Mutating a nanobody against an hsp20 small heat shock protein

The surface this nanobody covers is a stretch of beta strands, with adjoining loops and short helical turns, on an hsp20-family small heat shock protein from Thermoproteaceae. Every structure and binding effect described here is computed, and none is measured.

Target sequence: MSQDLIEEIRRTFDELSKAIQKTVEDVVRTTTSTVRKITVEQGINIKEQGDDAIIEIDMPGLEPGDISLFVSKEGDYVKAEGARGERKYSKKVFLPFKIEPSTVKASYKNGVLTLTAKKSKPQEIQIKVE

Starting nanobody: QVQLQESGGGLEQAGDSLRLSCAASGLTSSGYFMGWFRQAPGKEREFVAYIAGRSGSTYYTNSVKGRFTISRDNAKNTVYLQMNSLKPEDTAVYYCARADDIPVPGNPNNYDYWGQGTQVTVSS

Structure prediction before any mutation:
């Protein structure tokens, strides 16, 4: 078998490997972009800034007194409900990270409910070494 | 400044009913939110019930659902907690609390004003 044929086979595998890697990277990039686009289209925007989280939920046509806000005990979702006249909102927002429920603060302005919270740190359990 | 005054606490038998009142006085804004919390000896203060400002939506901790009812009389600037089917584990000091901004109902840090508390004791 000639050296030219061996190198052609190797080059073909290299090109296939690169194409597979590019395809995986494109799928990951497309999936991430699609999830973010769907979230914005539902009127929900989730931002992270270091240990801080900001969650914005579009709920136009309400007043602050029309809104009720809940946070799961584990901090993995928030729920906002509100109604005024024929407008009704029931939004349950699963978070891509956990927040500390005791740090949640909320405000409502210009039709948007804004939550701020600290992200939870992983829990550590001391393990005895024998 | 907003001041909250609880009343209606007392000694009851298991299975009895009791109504707590929370009267608000002072300069108040519209659209406020109200909650009831309780603290038994040696325990942390825990959430009991919540009523949203204008909507009147209510929420309860699981142990009191179906037994307790929170309500509001805006004309009297008063919030009530109707406690039915009392149990010994309901024994606690009951506090009313007010938030001017939207709270997470069970988060005491979201409430701006607190009453002094009223004792409820339920015997077997």
């Amino acid at each position: 078998m000639s050296q030219d044929l061996i190198e052609e086979i190797r080059r073909t595998f290299d090109e296939l490997s690169k194409a597979i890697q590019k395809t995986v990277e494109d799928v990951v990039r497309t999936t991430t972009s699609t999830v973010r686009k769907i979230t914005v289209e539902q009127g929900i925007n989730i931002k992270e800034q270091g240990d801080d989280a900001i969650i914005e939920i579009d709920m136009p046509g309400l007043e602050p007194g029309d809104i009720s806000l809940f946070v799961s005990k584990e901090g993995d979702y928030v729920k906002a409900e509100g109604a005024r006249g024929e407008r009704k909102y029931s939004k349950k927002v699963f978070l891509p990270f956990k927040i500390e429920p005791s740090t949640v603060k909320a405000s409502y302005k210009n039709g948007v409910l804004t939550l701020t919270a600290k992200k939870s740190k992983p829990q550590e359990i001391q393990i005895k070494v024998e | 400044q907003v001041q909250l005054q609880e009343s209606g606490g007392g000694l009851e038998q298991a299975g009895d009913s009791l109504r707590l009142s929370c009267a608000a006085s002072g300069l108040t804004s519209s659209g406020y939110f109200m909650g009831w919390f309780r603290q038994a000896p040696g325990k942390e203060r825990e959430f009991v019930a919540y009523i949203a400002g204008r909507s009147g939506s209510t929420y309860y901790t699981n142990s009191v659902k179906g037994r307790f009812t929170i309500s509001r009389d805006n004309a009297k600037n008063t919030v009530y907690l109707q406690m039915n089917s009392l149990k010994p584990e309901d024994t606690a000091v009951y506090y009313c609390a007010r938030a001017d901004d939207i709270p997470v109902p069970g988060n005491p840090n979201n409430y701006d004003y607190w009453g002094q508390g009223t004792q409820v004791t339920v015997s077997s």

Residues are numbered sequentially along each chain, without an antibody numbering scheme. All mutations are in the binder. Each mutant is built on and compared with the baseline, the best design so far, which at first is the starting nanobody.

Is G31L/D101V predicted to bind the target more weakly than the baseline, or more strongly?

Result: Much more weakly, most likely. In the baseline, CDR1 residue G31 only grazes target G65, and CDR3 residue D101 only grazes target A106. The mutant has no reliable pose, so these marginal contacts do not explain the loss, and neither mutation can be blamed individually.

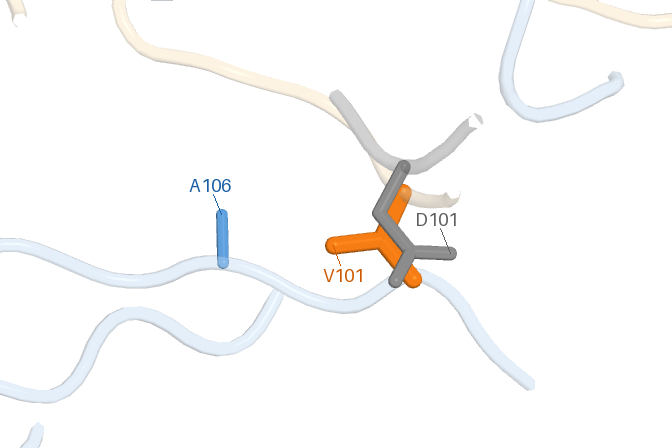
D101V near target A106, with the old side chain gray, the new one orange and target residues blue. These views use one predicted model apiece and draw its polar contacts as dashes; the text goes by what most predictions agree on, which may be fewer bonds.

Does F33E/I102G improve predicted binding?

Result: No, it declines sharply. Binder F33, in CDR1, rests against target P64 and G65, while I102, in CDR3, meets target P64 and I67. With one replaced by a charge and the other stripped of its side chain, the complex cannot be modelled with confidence. Lost nonpolar contact around target P64 is a plausible cause.

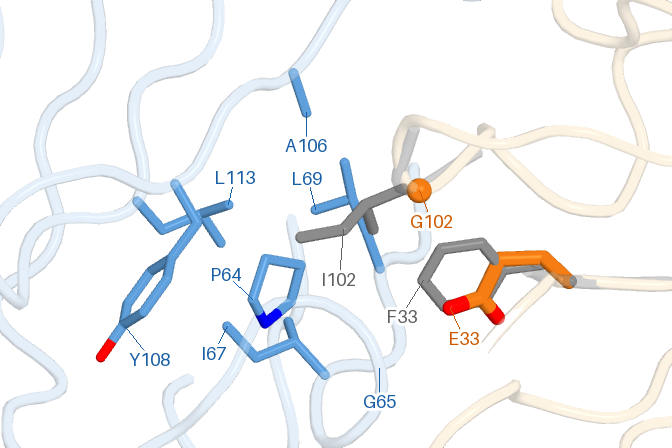
F33E/I102G laid onto the baseline pose, with target residues including P64, G65 and I67.

Does F33G gain or lose predicted affinity?

Result: It loses a great deal. Removing the ring that covers target P64 and G65 is enough to leave the binder without a dependable pose. A flat aromatic face probably suits this spot because proline and glycine let it lie close to the target's backbone.

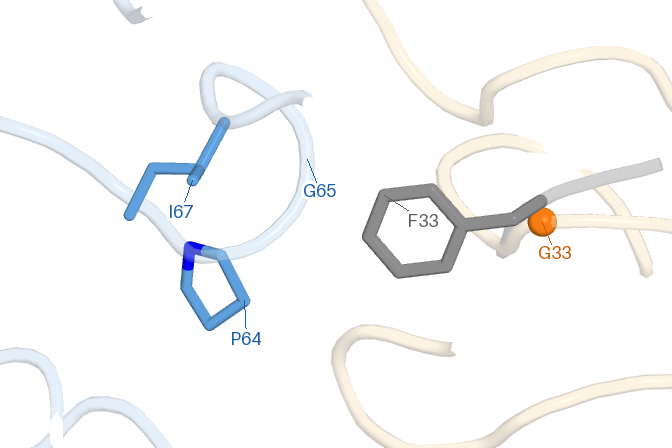
F33G with target P64, G65 and I67.

In the model, does P105V/N110Q tighten or loosen the complex?

Result: It tightens it greatly, and this mutant becomes the baseline. In CDR3, V105 keeps proline's contact with target F70 and adds a main-chain hydrogen bond with target L69. Valine has the backbone NH that proline lacks, which may let the loop pair with the target's strand. Q110, like the asparagine before it, bonds to the backbone of target V104.

Elsewhere, binder Y50 gains packing and a hydrogen bond with target S68, binder R54 settles against target E63, and binder N107 lets go of target S102. The strand pairing is an attractive explanation, but neither mutation is tested alone.

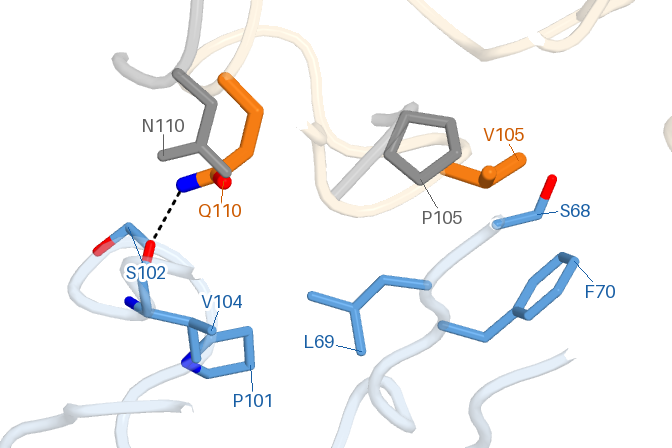
P105V/N110Q with target residues including L69, F70 and V104.

Is predicted binding increased, decreased or unchanged by I102V?

Result: Greatly decreased. Binder I102 now reaches target P64, I67 and A106, whereas valine, one carbon smaller, reaches only the first two. Binder F33 picks up contact with target P64, and binder Y59 loses target E81. The shorter side chain may underfill a nonpolar pocket, although the penalty is large for so modest a change in contacts.

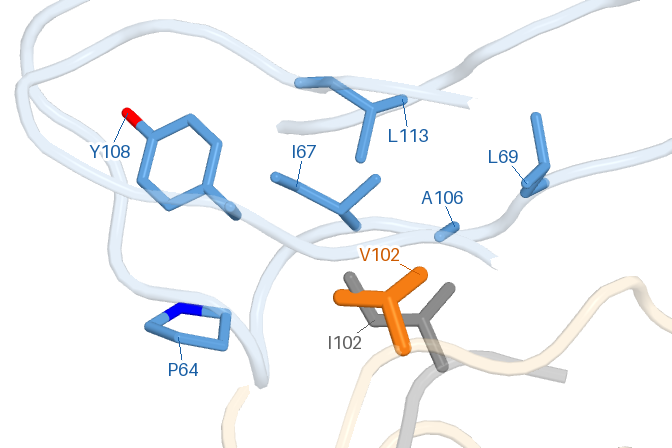
I102V with target residues including P64, I67 and A106.

Would R54E be expected to bind more weakly than the baseline, or more strongly?

Result: Probably neither; they are roughly equal, and the baseline stays. In CDR2, R54 forms a salt bridge with target E63 but also sits near the like charge of target R84. Glutamate gives up the bridge and the packing on E63, while keeping both packing and a main-chain hydrogen bond with target G65. Binder Y59 again loses target E81. The bridge appears dispensable, perhaps because repulsion from R84 offsets it.

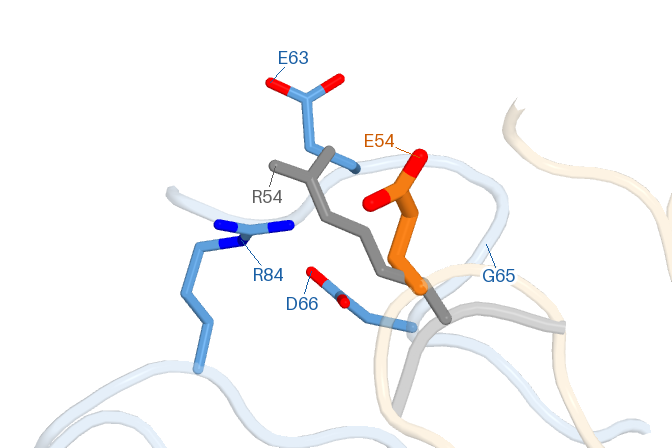
R54E with target E63, G65, D66 and R84.

Is predicted binding any better with I102W?

Result: No, it is far poorer. Isoleucine nestles among target P64, I67 and A106, but tryptophan yields no trustworthy pose. Its rigid double ring is presumably too large for the space, suggesting that shape matters here as well as hydrophobicity.

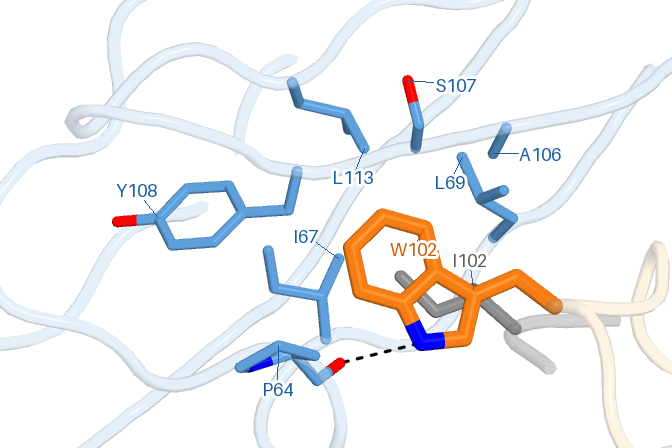
I102W with target residues including P64, I67 and A106.

Is I102A expected to gain or lose affinity?

Result: It is expected to lose heavily, again with no settled pose. A single methyl group is unlikely to span target P64, I67 and A106 as isoleucine does. Together with valine and tryptophan, this points to a pocket with a narrow size preference.

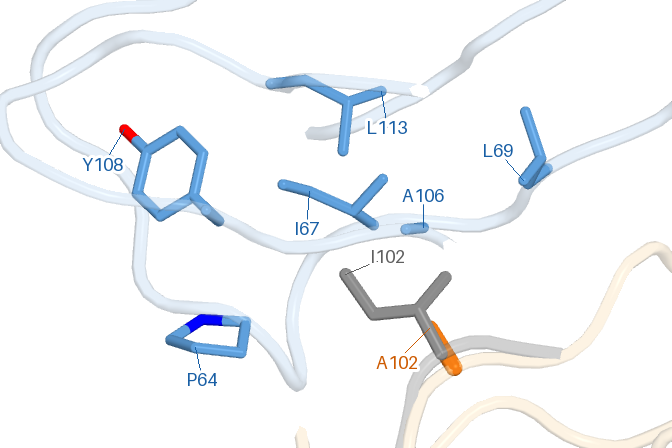
I102A laid onto the baseline pose, with target residues including P64, I67 and A106.

Does N107G tighten or loosen the modelled complex?

Result: Neither; it is about as tight, and the baseline stays. In CDR3, N107 hydrogen bonds to the backbone of target P101, while glycine makes no lasting contact. Its neighbors may compensate: binder N109 comes against target S102, and binder Q110 bonds to the backbone of target P101 and S102. The contacts of binder Y59 with target E81 and binder I102 with target A106 also lapse, so losing those alone cannot readily explain the I102V result.

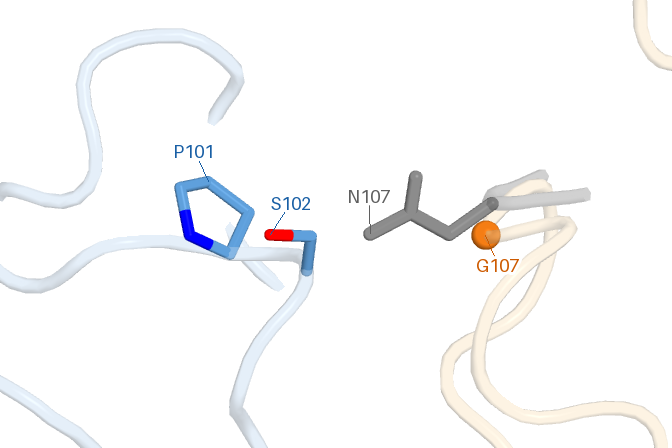
N107G with target P101 and S102.

Does S55N increase predicted binding, decrease it or leave it unchanged?

Result: It increases it greatly, and S55N joins the baseline. In CDR2, S55 makes a main-chain hydrogen bond with target G65. Asparagine keeps this, adds hydrogen bonds to the backbone of target D66 and A83, and packs against D66. Its amide seems to have the reach and geometry to link two stretches of target backbone that serine cannot.

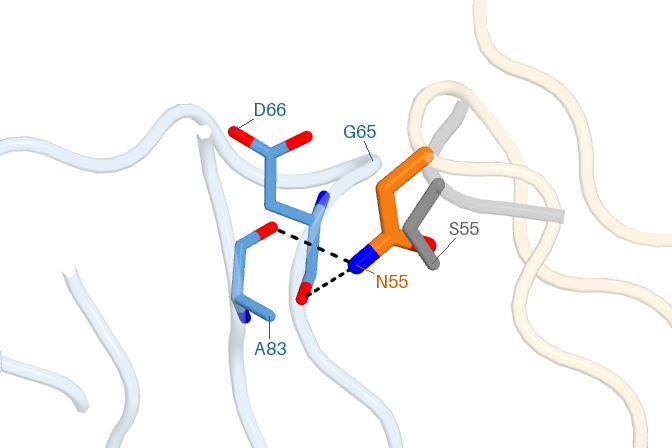
S55N with target G65, D66 and A83.

Is R54H likely to bind more weakly than the baseline, or more strongly?

Result: More weakly, by prediction. Histidine trades the salt bridge to target E63 for a hydrogen bond, retaining the packing on E63 and G65 and the main-chain bond to G65. However, binder N55 loses its own main-chain bond to target G65. Since glutamate gave up the bridge at no clear cost on the earlier baseline, disturbance of this neighbor is the likelier cause.

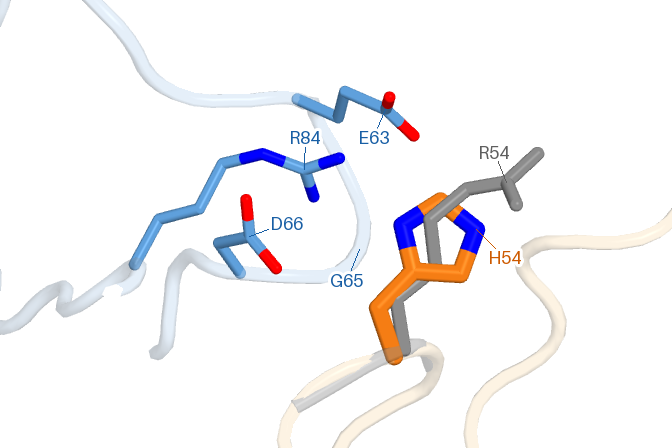
R54H with target E63, G65, D66 and R84.

Does Y59R bring an improvement in predicted binding?

Result: No, it brings a decline. In CDR2, Y59 lies against target S68 and F70 and hydrogen bonds to target E81. Arginine makes a salt bridge with E81 and still touches F70, but leaves S68, and binder V104 loses contact with target F70. An exposed ion pair probably cannot repay the loss of a ring that fits this strand surface.

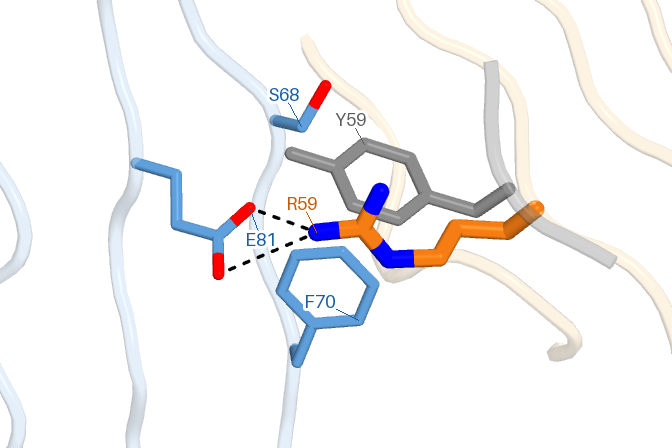
Y59R with target S68, F70 and E81.

Does predicted affinity rise or fall with N107I?

Result: It rises, and N107I is carried into the baseline. Binder N107 by now only brushes target P101 and S102, whereas isoleucine packs against both. This fits the neutral glycine result: asparagine apparently contributes little, and a branched nonpolar side chain can make use of the proline surface.

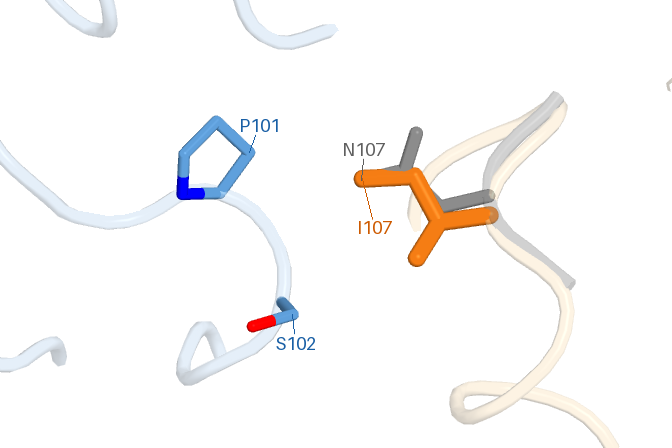
N107I with target P101 and S102.

Is the computed complex tighter or looser with N55Q/S57N?

Result: Looser. Binder Q55 loses asparagine's hydrogen bonds to target G65, D66 and A83, and merely skims target A83, R84 and G85. Binder position 57, also in CDR2, swaps a faint contact with target S68 for one with D66. Binder Y50 leaves target S68 and binder R54 stops packing on target E63, though binder F33 gains target P64. Glutamine may be too long for the backbone network, but S57N could share the blame.

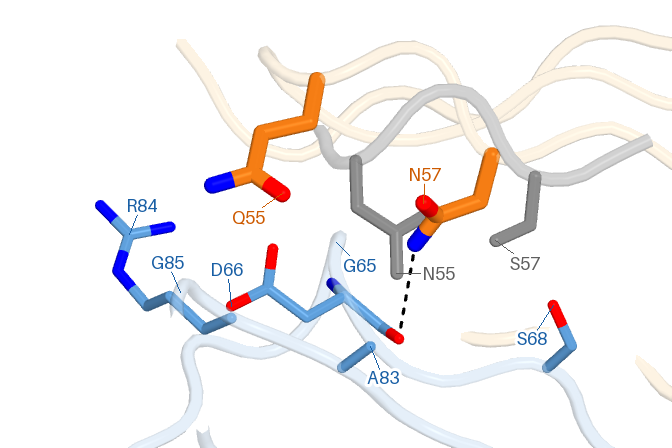
N55Q/S57N with target residues including G65, D66, S68 and A83.

Should the predicted binding of I102A/N109F be classed as increased, decreased or unchanged?

Result: Decreased, by a wide margin, with no credible pose. In the baseline, binder I102 contacts target P64, I67 and A106, and CDR3 residue N109 packs on target S102 and bonds to its backbone. I102A was already very damaging alone, so this mutant says little about phenylalanine at 109, except that it does not rescue the loss.

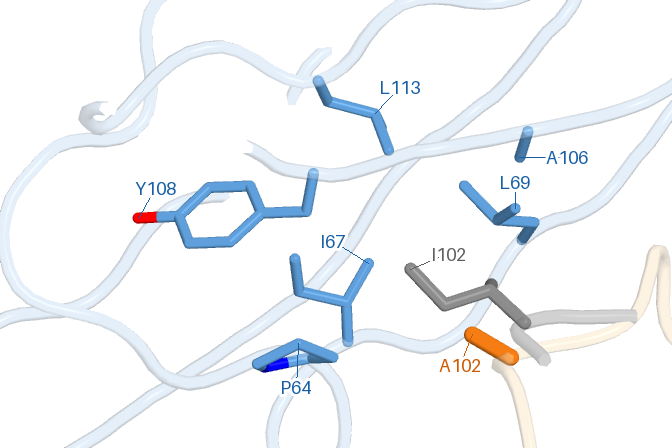
I102A with target residues including P64, I67 and A106.

Would R54Y/I102E bind more weakly or more strongly than the baseline in the model?

Result: Far more weakly, most likely, and its placement is uncertain. Binder R54 lies against target E63, G65 and D66, and tyrosine cannot reproduce its salt bridge to E63. Glutamate at 102 would bring a charge to the nonpolar site at target P64, I67 and A106. The earlier results make I102E the main suspect, although the two effects are not separated.

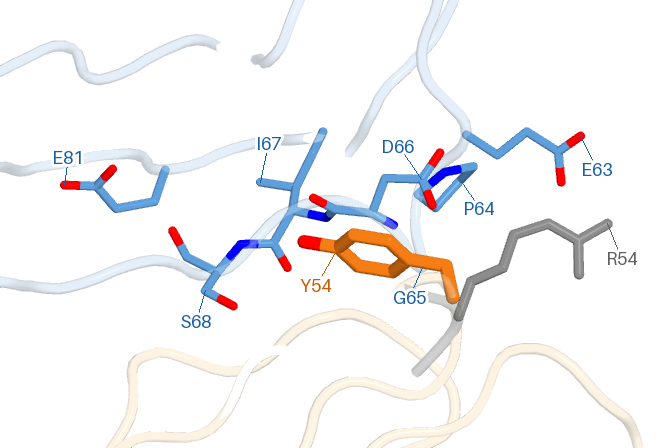
R54Y laid onto the baseline pose, with target residues including E63, G65 and D66.

The best design overall is S55N/P105V/N107I/N110Q. It has a confidently modelled interface and is predicted to bind far better than the starting nanobody.

Final sequence: QVQLQESGGGLEQAGDSLRLSCAASGLTSSGYFMGWFRQAPGKEREFVAYIAGRNGSTYYTNSVKGRFTISRDNAKNTVYLQMNSLKPEDTAVYYCARADDIPVVGIPNQYDYWGQGTQVTVSS

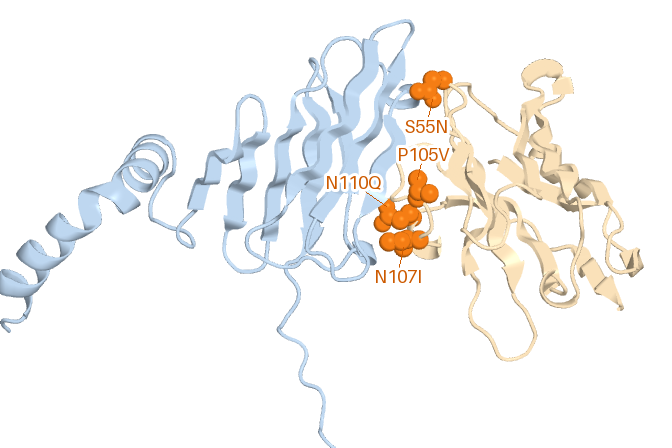
The whole final complex, with the target pale blue, the binder pale orange and the side chains that differ from the start as orange spheres.

The predictions favor a binder that combines closely fitted nonpolar side chains with hydrogen bonds to this target's backbone. In CDR3, they favor isoleucine at 102 against target P64, I67 and A106, and isoleucine at 107 against target P101 and S102. Binder V104 covers target L69, F70, V71 and V104, though it is never varied. V105, paired with the backbone of target L69, and Q110, bonded to that of target S102 and V104, are favored as a pair.

In CDR1 and CDR2, they favor an aromatic ring at 33 over target G65, asparagine at 55 for the backbone of target D66 and A83, and tyrosine at 59 across target S68 and F70, with binder Y50 also meeting S68. Position 54 accepts either charge in the one comparison made, but fares worse as histidine. The changes to avoid are shrinking or enlarging I102, probably charging it too, removing the ring of F33, disturbing the hydrogen bonds of N55, and trading the packing of Y59 for a salt bridge.